Reshaping a minibinder against a KTSC domain-containing protein

The surface covered by the binder consisted of two helices and neighbouring loops, where leucines and isoleucines lay among histidines, serines and aromatic side chains. It belonged to a KTSC domain-containing protein from unclassified Candidatus Hydrogenedentes.

Target sequence: MKTTAMASLKRITSAQMEAEHQALLRAFVYDAEGNTLTLHIRYPYEVDLDTIQTPSDLLGQVHHLSMKAWMTNVHLHFFIQRVCEIKEWNIYR

Starting minibinder, 76 residues: SNEEEAFKKALDKLLDAIDFISELKEGLQKELEENPDLSEEDKAEMIEAFEEFREYIMSFAFKKAEEILEEAAKQQ

The predicted pose of the binder on its target:
Amino acid sequence: MKTTAMASLKRITSAQMEAEHQALLRAFVYDAEGNTLTLHIRYPYEVDLDTIQTPSDLLGQVHHLSMKAWMTNVHLHFFIQRVCEIKEWNIYR
Amino acid sequence: SNEEEAFKKALDKLLDAIDFISELKEGLQKELEENPDLSEEDKAEMIEAFEEFREYIMSFAFKKAEEILEEAAKQQ
């Protein structure tokens, strides 16, 4: 018989991962009228998505953001994901 | 398409570098927090060395990613 403790531990881990994802969603605020993505990591940092028109533009933005002292790699991964979702670029399917 | 595959490959190079740096940063943060023998000067030197290494790795990864995109553009 599998223990209830093992099932509960797996459930807690899944809930923690979901909470972390929701925190990332809240930290990245998209404004469709201005087409801007504001990153609330240390302070509000606005990225104008109109400056990202090509894959090379996205690579340049990732490079630029990676050099910011307040940037973390978790947020960089999420930035890439959010931009591709908003742009409807099929690199995460 | 060839362009779509090149973009995925280029982005993978950056993401691999990002993931590698993330692992190193976690190790550094643990060492800074848990090692009682580190002076504040020691910690500052370790952080500076890490940031120099991060800049080198990210710049290298970016160059590789751009080469992938440039090569794909030449084949059109």

Every structure and outcome here was predicted, and none rests on a binding measurement. Each design was made from the best so far, the incumbent, and compared with it.

The first design combined I18F in binder helix 1 with F62H and E66M in helix 2, and scored far above the start, which had no reliable pose. Phe18 now lay against the target's Ser66, Met71, Thr72, Asn73 and Leu76, a patch that plausibly suited a broad ring. His62 met target Leu59 and His63, and Met66 met target Ser56 and Leu59. No swap could be credited alone, and all three were carried forward.

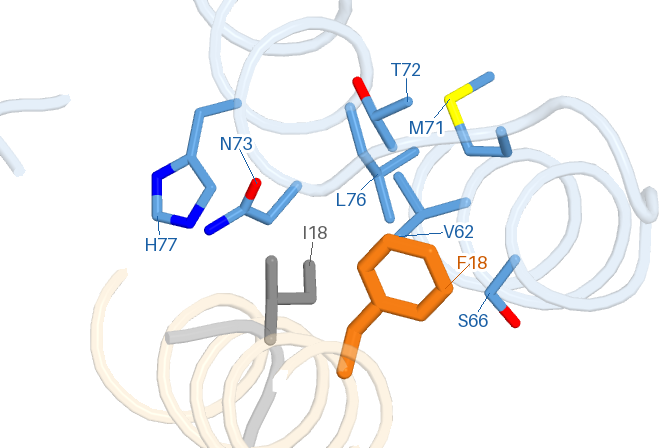
I18F, with the old side chain gray, the new one orange and target residues including Ser66, Met71, Asn73 and Leu76 blue. Here and below, any dashes link polar atoms that lie close in one sampled model; only those that persist from model to model count as bonds in the text.

With E55Q, M58E and A65F in helix 2, the next design scored far below the incumbent. Glu55 and Met58 had rested on target Met67, while Ala65 had grazed target Leu59. The variant could not be placed with confidence. A new charge at 58 beside a nonpolar methionine may have been costly, though the other swaps could share the blame.

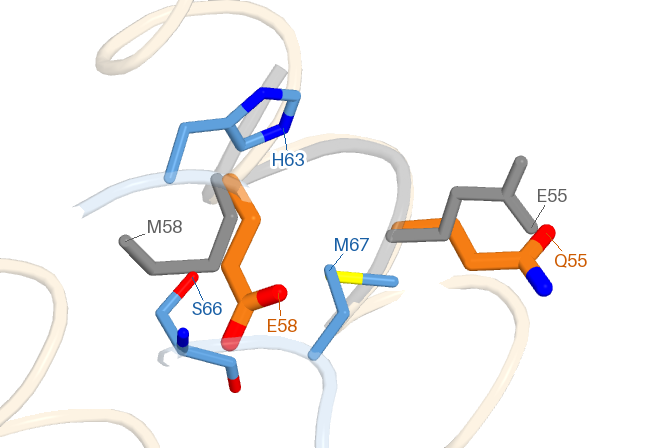
M58E and E55Q laid onto the earlier pose, beside target His63, Ser66 and Met67.

The single swap L14W in helix 1 also scored far below the incumbent. Leu14 had touched target Leu59 and Val62. Tryptophan kept Val62 and reached His63, Ser66 and Leu76, but left Leu59. The binder's Phe7, Ala10 and Leu11 lost target Trp89, Leu59 and Leu58, respectively, suggesting that the bulky indole unseated its helix.

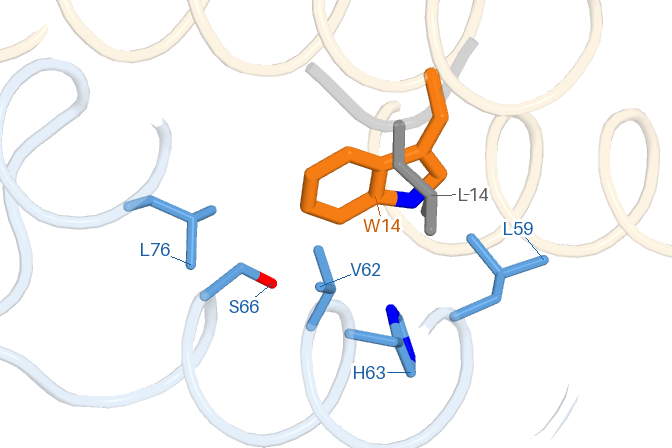
L14W among target Leu59, Val62, His63, Ser66 and Leu76.

E4W, near the start of helix 1, scored about level with the incumbent and was not kept. Glutamate had only brushed target Asn90 and Ile91, whereas tryptophan lay against Trp89 and Ile91. Extra nonpolar contact with this loop apparently added little.

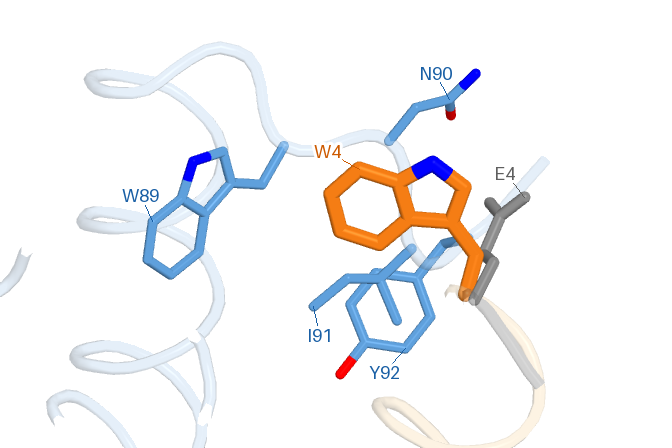
E4W beside target Trp89, Asn90, Ile91 and Tyr92.

A design carrying L14F scored roughly even with the incumbent, so Leu14 stayed. Phenylalanine retained target Leu59 and Val62 and added His63 and Ser66. The binder's Asp12 gained a hydrogen bond to target Tyr92, but Ala10 and Leu11 lost target Leu59, and Leu11 also lost Leu58. Gains and losses may have cancelled with a ring smaller than tryptophan's.

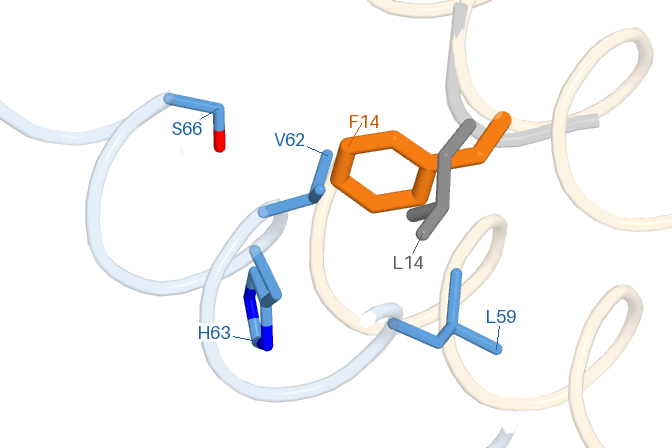
L14F with target Leu59, Val62, His63 and Ser66.

Together, L11R and L15W in helix 1 and L69T in helix 2 scored far below the incumbent. Leu11 had covered target Leu58, Leu59 and Ile80, of which arginine kept only Ile80. Trp15 held target His77 and Ile80 but lost Leu76. Thr69 left target Pro55 and scarcely reached Ser56 and Leu59. Other binder residues lost contacts too. Poorer hydrophobic packing was the likely cause, but it could not be assigned to one swap.

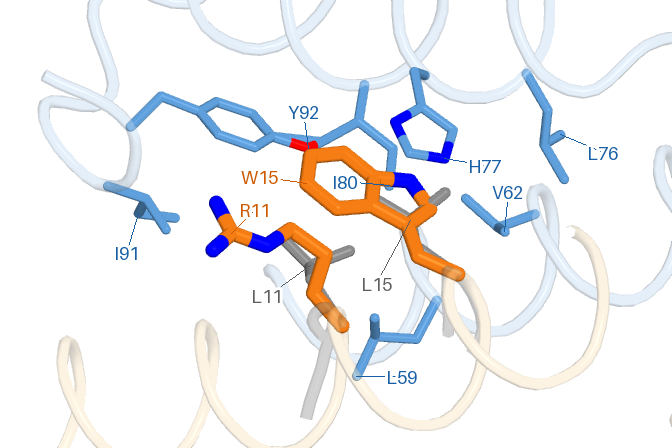
L11R and L15W near target Leu59, Leu76, His77 and Ile80.

On its own, L15F scored far below the incumbent. The ring kept leucine's contacts with target Leu76, His77 and Ile80 and added Asn73. However, the binder's Phe7 lost target Trp89, Leu11 lost target Leu58, and Asp19 shifted its hydrogen bond from target His77 to Asn73. Added bulk at 15 seemed to disturb the rest of the helix.

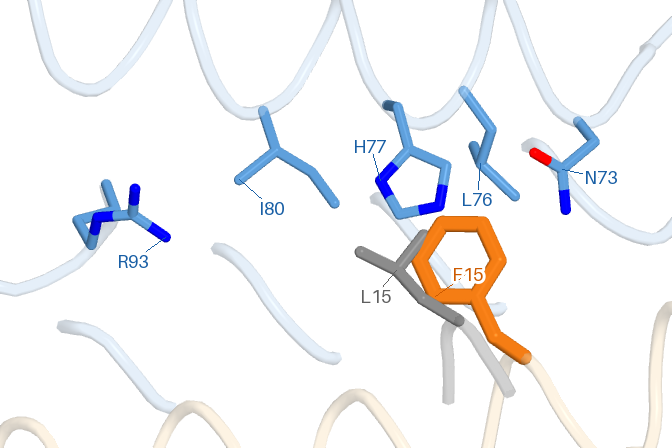
L15F against target Asn73, Leu76, His77 and Ile80.

E4Y, L15Q and R54E gave a design that scored far below the incumbent and had no dependable pose. Previously, Glu4 had skimmed the target's Asn90 and Ile91, and Leu15 had sat on its Leu76, His77 and Ile80. Arg54 in helix 2 had touched target Met67 and hydrogen-bonded to the backbone of Ser66. Glutamate cannot donate such a bond, but that was only one possible cause.

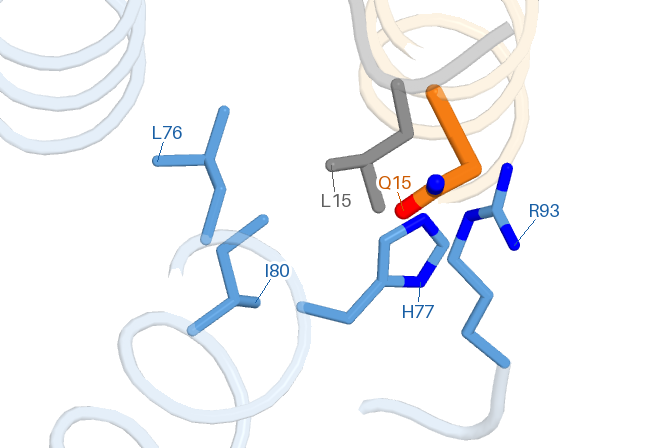
L15Q superimposed on the earlier pose, with target Leu76, His77, Ile80 and Arg93.

S59D, in helix 2, scored above the incumbent. Serine had hardly reached target His63, whereas aspartate formed a hydrogen bond with it. A carboxylate is a good acceptor for a histidine NH, which probably explained the gain. Asp59 was carried forward in the new incumbent.

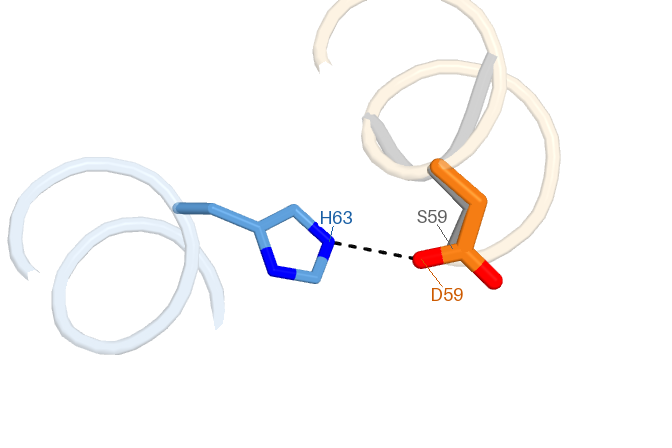
S59D next to target His63.

The combination of L11K, L15A and E55Q scored far below this incumbent, and no trustworthy pose emerged. Leu11 had nestled among target Leu58, Leu59, Ile80 and Ile91, with Leu15 on target Leu76, His77 and Ile80, and Glu55 on target Met67. Lysine's charge would be poorly accommodated in the oily surroundings of position 11, although its effect was not isolated.

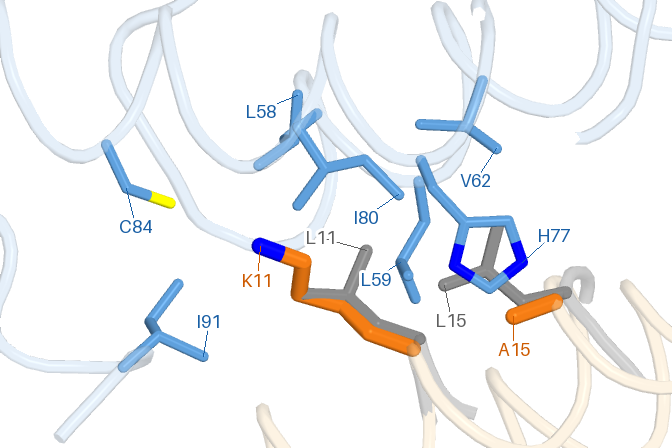
L11K and L15A overlaid on the earlier pose, near target Leu58, Leu59, His77, Ile80 and Ile91.

L15F, now in the presence of Asp59, again scored far below the incumbent. Like leucine, it touched target Leu76, His77 and Ile80. Once more the binder's Phe7 lost target Trp89 and Asp19 traded target His77 for Asn73, while Lys8 lost target Ile91. The repetition strengthened the inference that a ring here was paid for elsewhere.

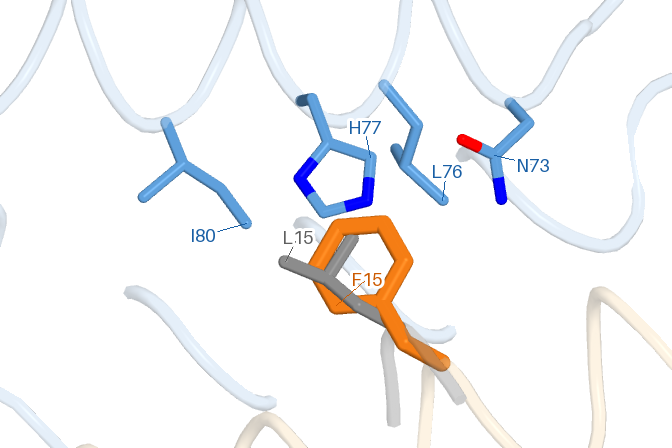
L15F beside target Asn73, Leu76, His77 and Ile80.

The helix 2 swap M58F scored far below the incumbent as well. Both side chains lay on target Ser66 and Met67, and the binder's Asp19 again moved from target His77 to Asn73. A rigid ring may have fitted less well than flexible methionine, but the contacts did not explain so large a drop.

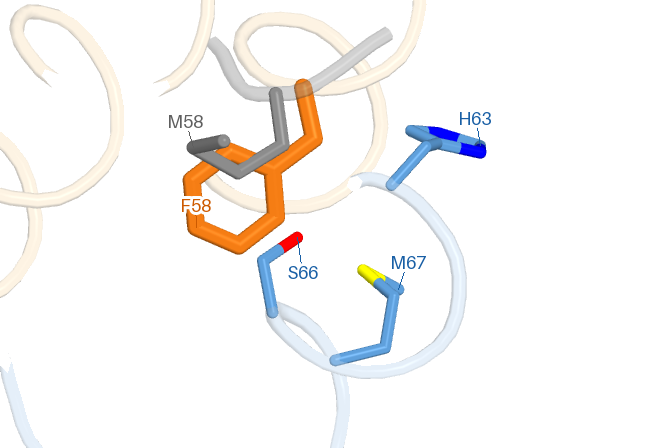
M58F with target His63, Ser66 and Met67.

A design with L14F, F18V and L24I, all in helix 1, scored far below the incumbent. Val18 kept target Asn73 and Leu76 and made a backbone hydrogen bond to Asn73, but gave up Ser66, Met71 and Thr72. Phe14 exchanged target Leu59 for His63 and Ser66, and the binder's Asp19 lost its bond to target His77. Position 24 had no lasting target contact before or after. Shrinking residue 18 plausibly contributed.

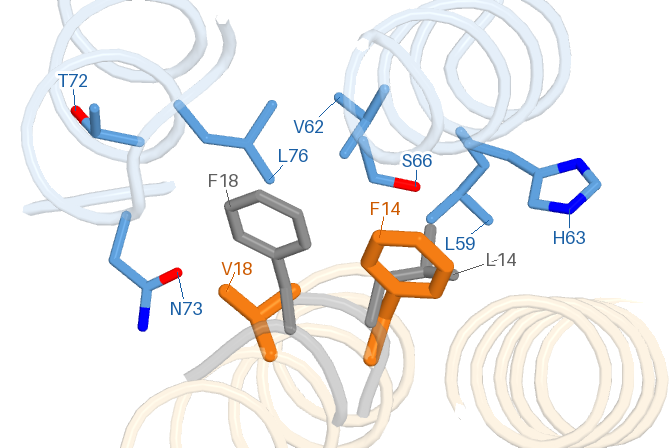
F18V and L14F among target Val62, His63, Ser66, Asn73 and Leu76.

When F7L, F18L and L69K were combined, the design scored far below the incumbent, and its placement became uncertain. Phe7 in helix 1 had covered target Pro55, Leu58, Trp89 and Ile91, Phe18 the patch around target Asn73, and Leu69 target Pro55, Ser56 and Leu59. Less surface at 18 or a charge at 69 could have hurt, but the effects were inseparable.

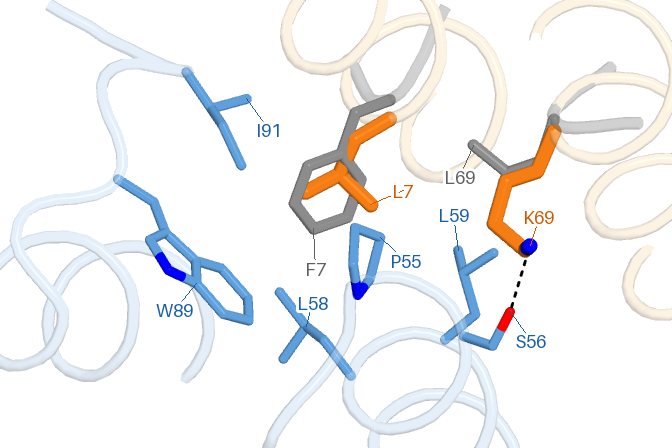
F7L and L69K near target Pro55, Ser56, Leu59, Trp89 and Ile91.

Pairing L14F with F18L likewise scored far below the incumbent. Leu18 behaved like valine, holding target Asn73 and Leu76 while losing Ser66, Met71 and Thr72. Phe14 touched target Val62 and His63 but, along with the binder's Ala10 and Leu11, lost target Leu59. Because L14F alone had been neutral in an earlier incumbent, suspicion fell on the missing ring at 18 or on the pairing itself.

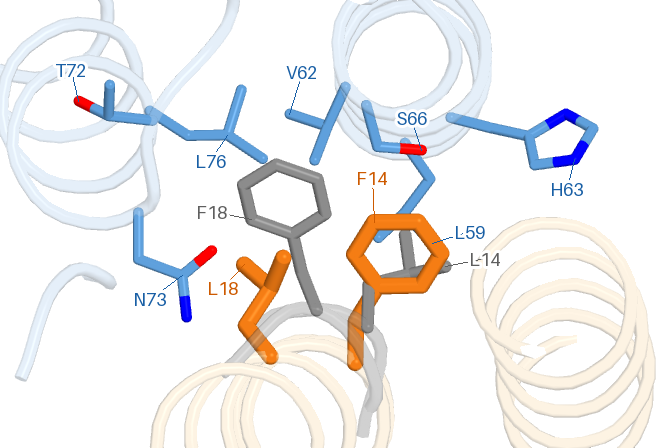
F18L and L14F with target Leu59, Val62, His63, Asn73 and Leu76.

F7L and L15N together scored above the incumbent, and both were kept. Leu7 retained target Pro55, Trp89 and Ile91 but lost Leu58. Asn15 touched only target His77, leaving Leu76 and Ile80. The binder's Asp19 gained a hydrogen bond to target Asn73, this time without surrendering His77. A compact polar neighbour at 15 may have allowed that arrangement, although neither swap was tested alone.

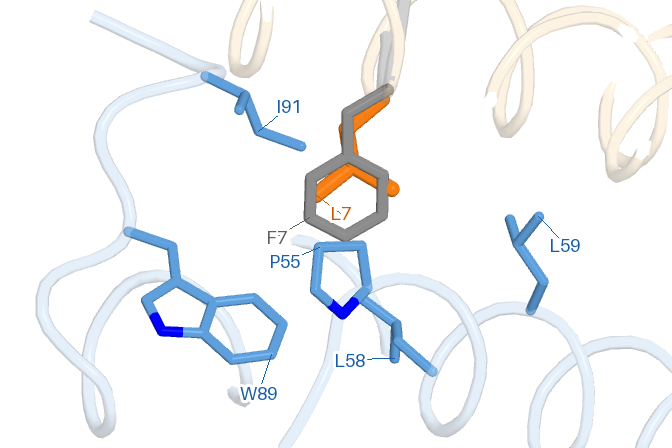
F7L beside target Pro55, Leu58, Leu59, Trp89 and Ile91.

This design was the best overall. Carrying F7L, L15N, I18F, S59D, F62H and E66M, it scored far above the start and had a confidently predicted interface.

Final sequence: SNEEEALKKALDKLNDAFDFISELKEGLQKELEENPDLSEEDKAEMIEAFEEFREYIMDFAHKKAMEILEEAAKQQ

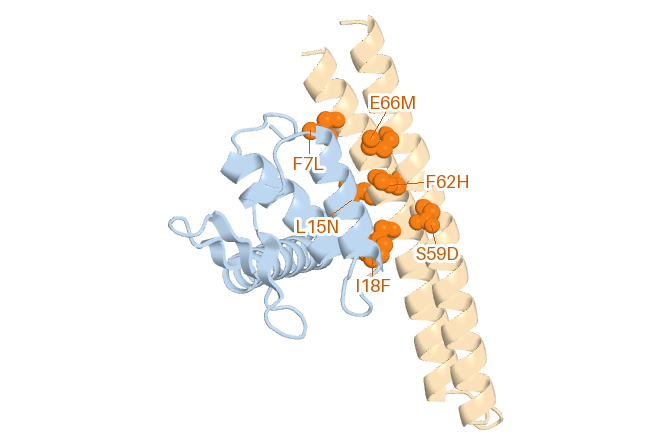
The whole final complex, with the target pale blue, the binder pale orange and side chains that differ from the start as orange spheres.

On binder helix 1, the predictions favored leucines at 11 and 14 against the target's nonpolar patch of Leu58, Leu59, Val62 and Ile80, and phenylalanine at 18 spanning target Ser66, Met71, Thr72, Asn73 and Leu76. Leucine at 7 served well in company with asparagine at 15, while Asp19 bridged target Asn73 and His77. On helix 2, they favored methionine at 58 against target Met67 and aspartate at 59 as a hydrogen-bond partner for target His63, with His62, Met66 and Leu69 gathered around target Leu59.

The predictions disfavored tryptophan at 14 and phenylalanine at 15 or 58. Less certainly, since the evidence came from combined swaps, they also disfavored charges at 11, 58 or 69 and smaller side chains at 18. A larger residue that touched more of this target was often predicted to cost its neighbours their own contacts.